Q: The target is an HK97 gp10 family phage protein from Streptomycetaceae: MSVVIVGLQELVASFEQAPVRLRVFAAKSVEVTARRVRDEARQRISGHRYLPRYPQSITYDVKPTATGVEAEIGPDKDRPQGPLGNIVEFGTSKNAPLPHLGPALDAAEPDAEHGITIAVQDALL

The starting nanobody is: QVQLQESGGGLVQAGGSLRLSCAASGQTFGIDLMGWFRQAPGKEREFVALIRRGGIIKYYADSVQGRFTISRDNAETTVYLQMNSLKPEDTAVYYCAALGRGRPLRPDGVSYWGQGTQVTVSS

Predicted starting complex, target first:
Amino acid sequence: MSVVIVGLQELVASFEQAPVRLRVFAAKSVEVTARRVRDEARQRISGHRYLPRYPQSITYDVKPTATGVEAEIGPDKDRPQGPLGNIVEFGTSKNAPLPHLGPALDAAEPDAEHGITIAVQDALL
Amino acid sequence: QVQLQESGGGLVQAGGSLRLSCAASGQTFGIDLMGWFRQAPGKEREFVALIRRGGIIKYYADSVQGRFTISRDNAETTVYLQMNSLKPEDTAVYYCAALGRGRPLRPDGVSYWGQGTQVTVSS
Repeated sequence: MSVVIVGLQELVASFEQAPVRLRVFAAKSVEVTARRVRDEARQRISGHRYLPRYPQSITYDVKPTATGVEAEIGPDKDRPQGPLGNIVEFGTSKNAPLPHLGPALDAAEPDAEHGITIAVQDALL
Repeated sequence: QVQLQESGGGLVQAGGSLRLSCAASGQTFGIDLMGWFRQAPGKEREFVALIRRGGIIKYYADSVQGRFTISRDNAETTVYLQMNSLKPEDTAVYYCAALGRGRPLRPDGVSYWGQGTQVTVSS
């Protein structure tokens, strides 16, 4: 499972043709949010005895889209313990959940919405 | 309570595209995630994509990431699933779903289901 933050998915009809200022501010705003979520999620799951390498599997990648920009955030299945992400976050019938990505997203979401709104307004002035 | 109405299913050639819609009505307090699960014949219902209230945060199953895009309207009552680069393996009944915050992304975490819409991808 991957988590995607959609900062500005439907910002403009064509993102590659948008003003440079808008493209730069939108990408930076989404990346700042993604980095905060990654770091917070890593911290929340750090120090767990049976997951010594799992926190570092949590990564992000920012990509432009046709109509905006988004970040993919979550455990990377190609990193040690990364494939455990869904089981760790939500638990199973036999294992209690250890939420980390969900709470990190909850904490970041209000500031991300505000910051993205300001960046878009500033870029369009 | 909450009622979910899907639309947009159908038959499409492999490599093609299809767009599903799900409209929510009723009392939505406590609902945090909306989106889609799917069930192929003889298989368990599985998570496909979910979008959080506010529209900024989305979840995708690995099998559809990069090909499917979930979105919601500004009134946050309708959720859309744009399905591109469809494969025969995507053939299933697609169910709209609504979940509360912190619920597992499994069928037992879903609070409300739609009736389902058939998507068939021919080779």

A: The structures are computed, so every effect on binding is a prediction rather than a measurement.

Q: What does R52A do in the nanobody's CDR2?

A: The starting design has no reliable placement on the target, so R52 has no assignable partners. The replacement is predicted to weaken binding. Placement stays uncertain, though the lost charge or reach may matter.

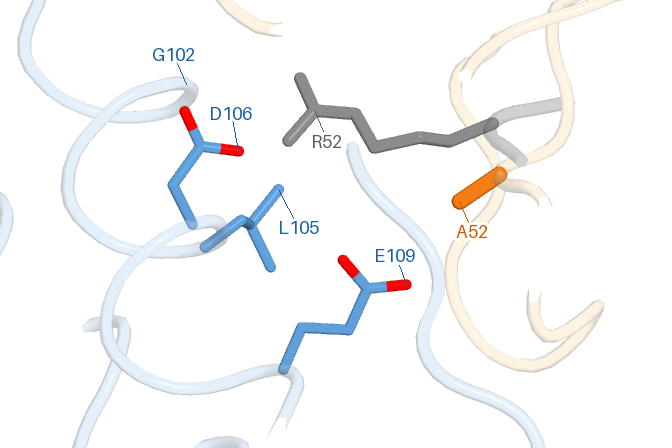
R52A is shown near target L105, D106 and E109, with the old side chain gray, the new one orange and target residues blue. Only one of the repeated predictions is pictured each time, with dashes for its possible hydrogen bonds; the text goes by what most predictions agree on, which may be fewer bonds.

Q: What about L33R in CDR1 with L105P in CDR3?

A: Neither leucine has known contacts. Computed binding stays about the same, and the starting design is retained. Adding a charge and restricting the backbone yields no clear binding mode.

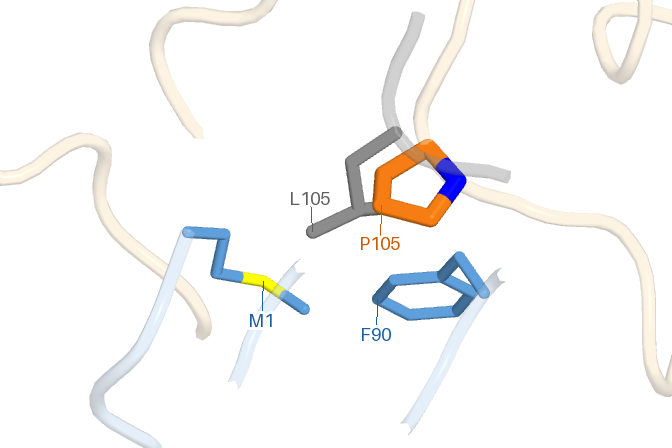
The binder's L105P is shown with target M1 and F90.

Q: And G102Y in CDR3?

A: This glycine's partners are also unknown. The predicted effect is negative. Tyrosine might restrict a loop that needs flexibility, but there is no dependable interface to support that idea.

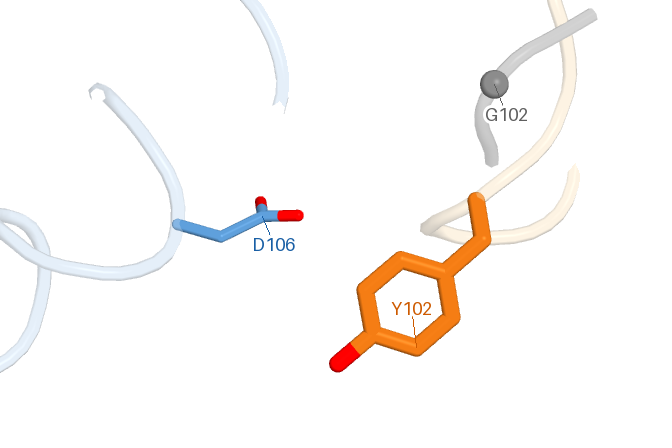
The binder's G102Y appears beside target D106.

Q: Suppose CDR3 takes R101N and R103K?

A: Neither arginine can be placed against the target, and computed binding goes down. The variant loses a positive charge, but its docking is too uncertain to explain the result.

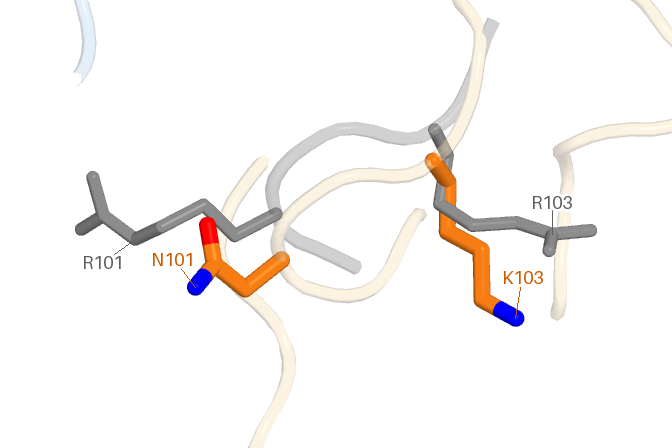
R101N and R103K are shown with the old binder laid onto the new pose and no target residue close enough to draw.

Q: How about G55L in CDR2 with R101Y in CDR3?

A: The original contacts are again undefined. This pair is predicted to destabilize the complex, so the starting design stays. Both replacements add hydrophobic surface, but no trustworthy contacts account for the decline.

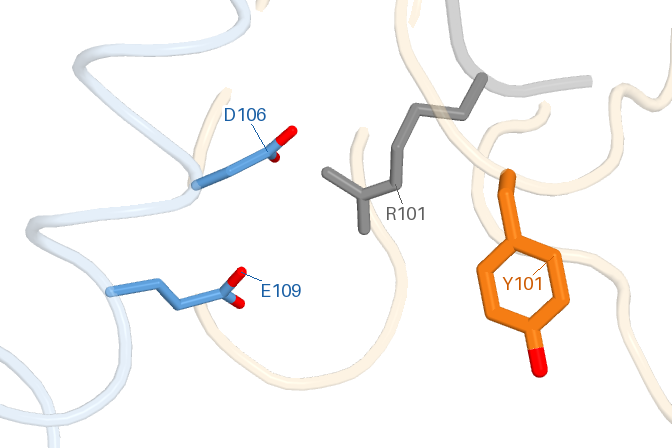
R101Y is shown with target D106 and E109.

Q: What happens with G54S in CDR2?

A: G54 has no established partner. The replacement is predicted to strengthen binding greatly, making this the best design so far. The nanobody now adopts a defined position, with S54 hydrogen bonding to target E109. A small hydroxyl suits a carboxylate and probably helps anchor the loop, while losing glycine may also steady it.

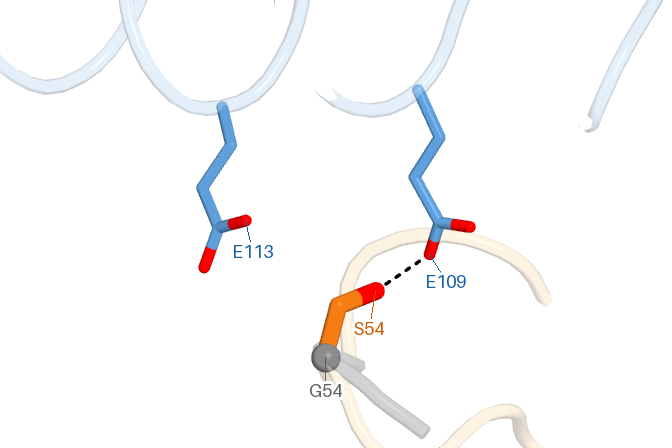
G54S is shown with target E109 and E113.

Q: Building on that, what about R52N and S54F in CDR2, with L105Y and R106P in CDR3?

A: R52 forms salt bridges with target D106 and E109, and S54 bonds to that same glutamate. Binder L105 rests against target M1 and F90, while R106 hydrogen bonds to the backbone of target G91. Computed binding goes down sharply, and the defined placement disappears. Losing charge and hydrogen bond donors is a plausible cause, though no replacement can be singled out.

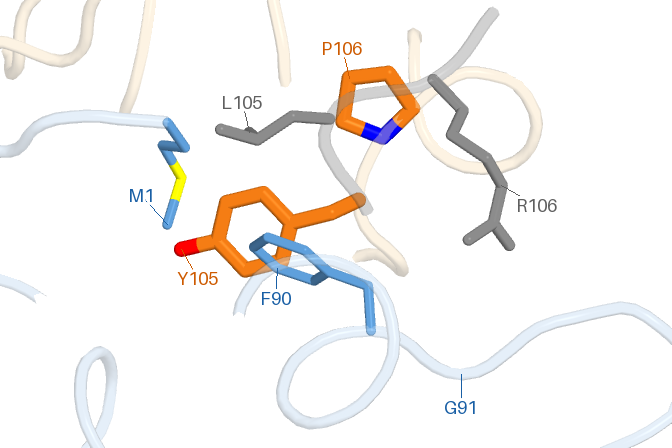
The binder's L105Y and R106P are laid onto the earlier design's pose near target M1, F90 and G91.

Q: And S54Y, G55D and K58P in CDR2, plus L105M in CDR3?

A: S54 bonds to target E109, and G55 grazes target V6. K58 pairs its backbone with target V4 and leans on target V6, while binder L105 meets target M1 and F90. The predicted effect is strongly negative, with no reliable docking. Proline lacks the amide hydrogen used in strand pairing, and aspartate may be repelled by the acidic helix, but their effects cannot be separated from the others.

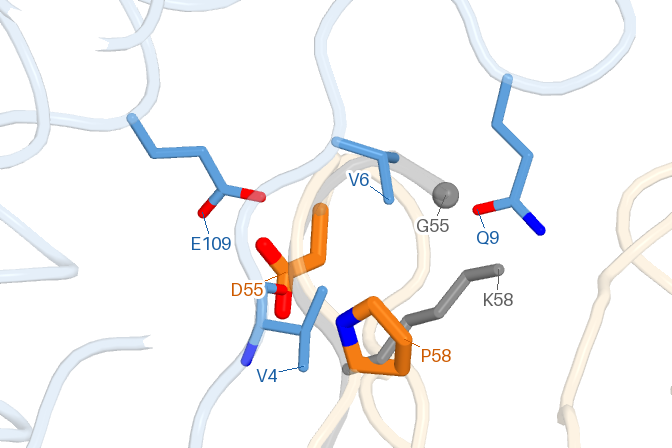
K58P and G55D are laid onto the earlier design's pose beside target V4, V6, Q9 and E109.

Q: What if Y59H in CDR2 joins R103W, L105A and R106K in CDR3?

A: Y59 lies against target M1, V3 and L105. R103 brushes target F90, binder L105 contacts target M1 and F90, and R106 bonds to the backbone of target G91. The variant is predicted to destabilize the complex severely. Its position becomes uncertain, perhaps because the combined size changes spoil the fit around target M1 and F90.

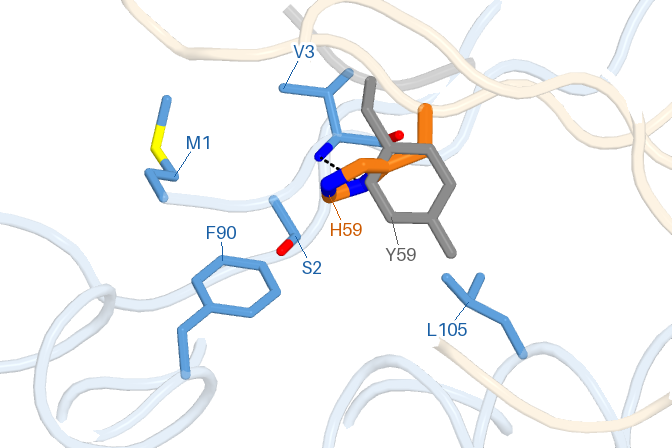
Y59H is shown among target M1, S2, V3, F90 and L105.

Q: How does Y59H fare alongside L33R in CDR1 and R103A and L105P in CDR3?

A: L33 has no consistent partner. Y59 touches target M1, V3 and L105, R103 skims target F90, and binder L105 sits on target M1 and F90. Computed binding goes up, and all four replacements are carried forward.

R33 now forms a salt bridge with target D106, H59 contacts target V4, P105 keeps the leucine's partners, and A103 makes no lasting contact. The nanobody also shifts: the backbone bond from I56 moves from target V6 to G7, and that from K58 moves from target V4 to I5. K58 leaves target V6, and R52 gains packing against target E109. The added salt bridge and altered strand pairing may both help. L33R with L105P makes little difference in the starting design, so any benefit from them seems to depend on context.

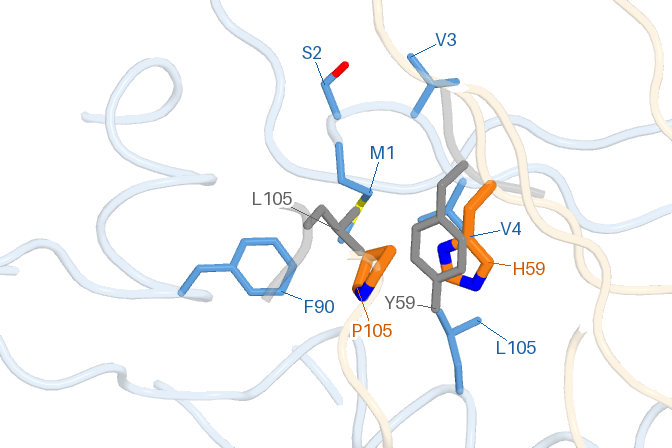
The binder's Y59H and L105P are shown with target M1, V3, V4, F90 and L105.

Q: From there, what do G55F and I57L do in CDR2?

A: G55 has no persistent contact, while I57 nestles against target L105 and E109. The pair is predicted to weaken binding greatly, leaving no clear binding mode. The loop may need glycine's flexibility, or the helix surface may prefer isoleucine's branching.

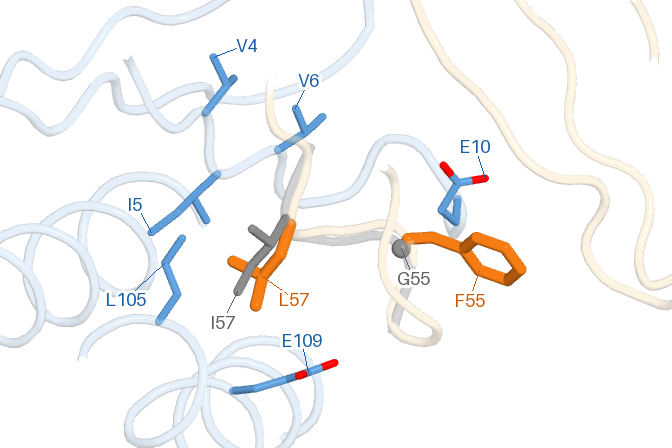
I57L and G55F appear with target V4, I5, V6, L105 and E109.

Q: What about R52F in CDR2 with P105A in CDR3?

A: R52 pairs with the charges of target D106 and E109, and P105 touches target M1 and F90. Computed binding goes down steeply, and docking becomes unreliable. Phenylalanine cannot make those salt bridges, which fits the declines in variants with alanine or asparagine here, although P105A could contribute.

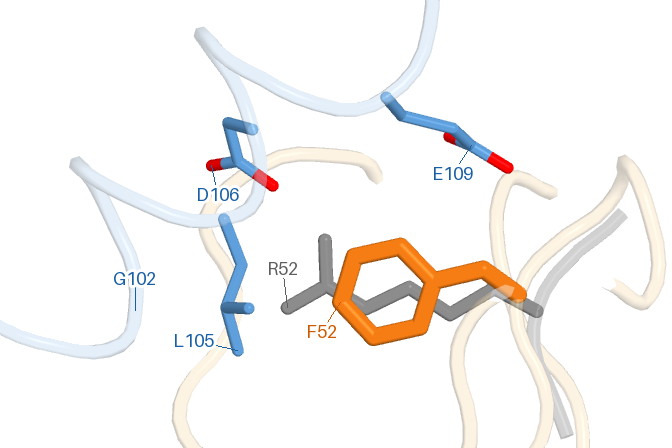
R52F is shown with target G102, L105, D106 and E109.

Q: And S54I in CDR2 with P105G in CDR3?

A: S54 makes backbone and side-chain hydrogen bonds to target E109 and fits against target E109 and E113. P105 rests on target M1 and F90. The predicted effect is strongly negative, with no settled placement. Isoleucine removes the hydroxyl, while glycine removes the ring and loosens CDR3, so either could be responsible.

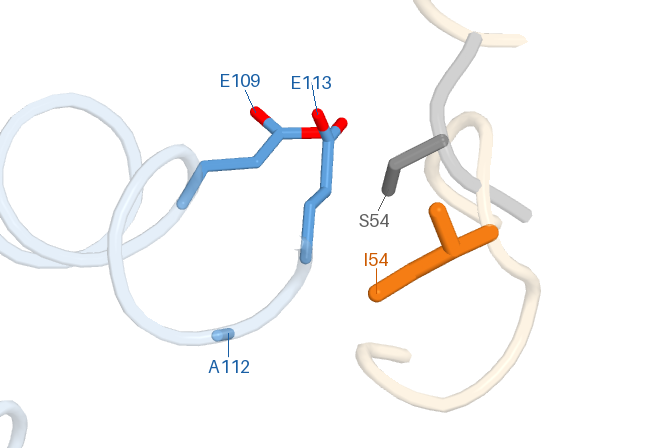
S54I is shown beside target E109, A112 and E113.

Q: What does R33K do in CDR1?

A: R33 forms a salt bridge with target D106. Computed binding is essentially unchanged, and arginine stays. K33 has no stable contact, while I57 gains one with target V6. Either the bridge is dispensable or the new packing offsets its loss.

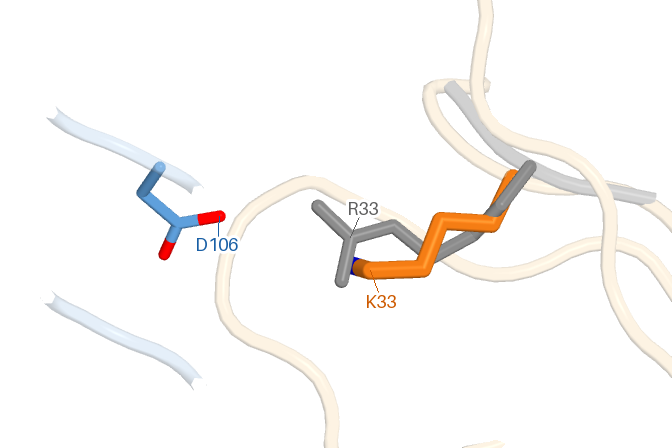
R33K appears with target D106.

Q: How about I56N in CDR2?

A: I56 pairs its backbone with target G7 and presses against target A112 and E113. The replacement is predicted to destabilize the complex greatly, and the nanobody can no longer be placed reliably. Asparagine could make the same backbone bond, so the likely loss is the hydrophobic side chain against the helix.

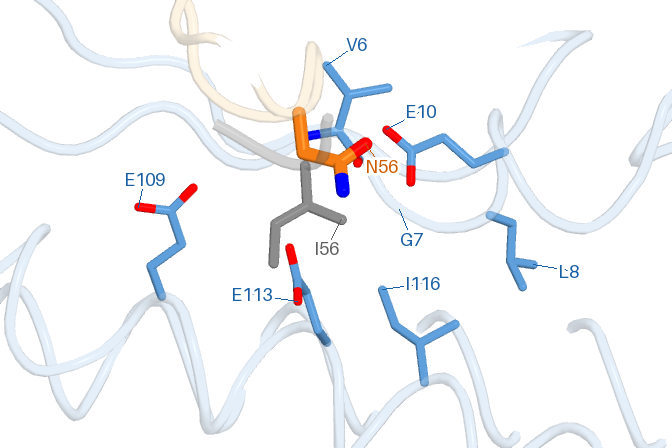
I56N is shown among target V6, G7, L8, E109, E113 and I116.

Q: What about G30S in CDR1 with P107A in CDR3?

A: Neither original residue touches the target consistently. The pair is predicted to strengthen binding and joins the best design so far. The new residues make no regular contact either, and H59 loses its packing on target V4. The contacts do not explain the gain, which might come from loop conformation.

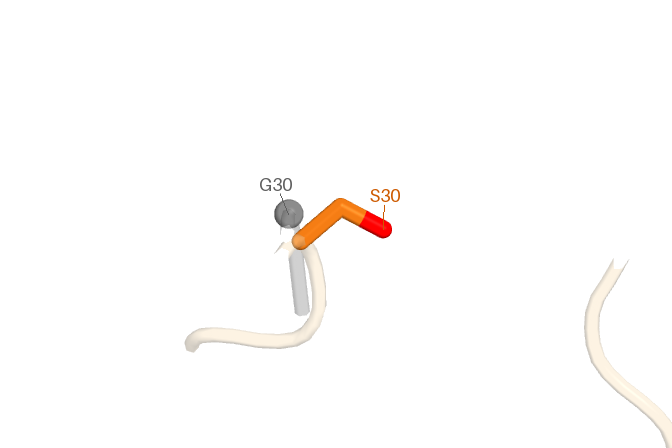
G30S is shown with no target residue near enough to draw.

Q: And S54R in CDR2?

A: S54 hydrogen bonds to target E109 and lies against target E109 and E113. Computed binding goes down, so serine stays. R54 packs against target E113 and forms a salt bridge with it, but the bonds to target E109 disappear. Packing is also lost between R52 and target E109, framework F47 and target S2, and framework D62 and target M1. The longer side chain apparently reaches another glutamate at the expense of the wider fit.

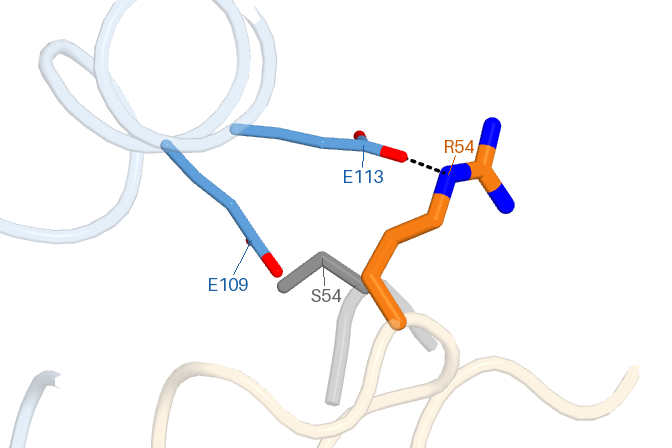
S54R is shown with target E109 and E113.

Q: Which design comes out best overall?

A: It carries G30S, L33R, G54S, Y59H, R103A, L105P and P107A. It is predicted to bind far better than the start, with moderate confidence in its interface.

Its sequence is: QVQLQESGGGLVQAGGSLRLSCAASGQTFSIDRMGWFRQAPGKEREFVALIRRSGIIKHYADSVQGRFTISRDNAETTVYLQMNSLKPEDTAVYYCAALGRGAPPRADGVSYWGQGTQVTVSS

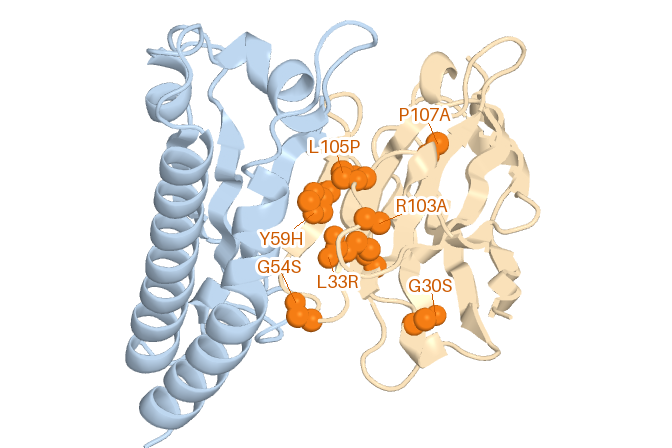
The final complex shows the target in pale blue and the binder in pale orange, with side chains that differ from the start as orange spheres.

Q: What does this target want from a binder?

A: The predictions favor a CDR2 that engages both the target's N-terminal strand and its acidic helix. The backbones of binder I56, K58 and framework Y60 pair with target G7, I5 and V3, respectively. Along the helix, the favored binder residues are arginine at 52 for target D106 and E109, a small hydroxyl at 54 for target E109, and hydrophobic isoleucines at 56 and 57. Single replacements support positions 52, 54 and 56 most directly.

Binder R33 also reaches target D106, though lysine is tolerated. In CDR3, P104, P105 and R106 cover target F90, whose aromatic ring suits their nonpolar surfaces.

The predictions argue against removing the charge at binder position 52, enlarging 54 or making 56 polar. With less certainty, because the evidence comes from combined replacements, they also disfavor replacing G55, putting proline at 58, or shrinking binder position 105 to alanine or glycine.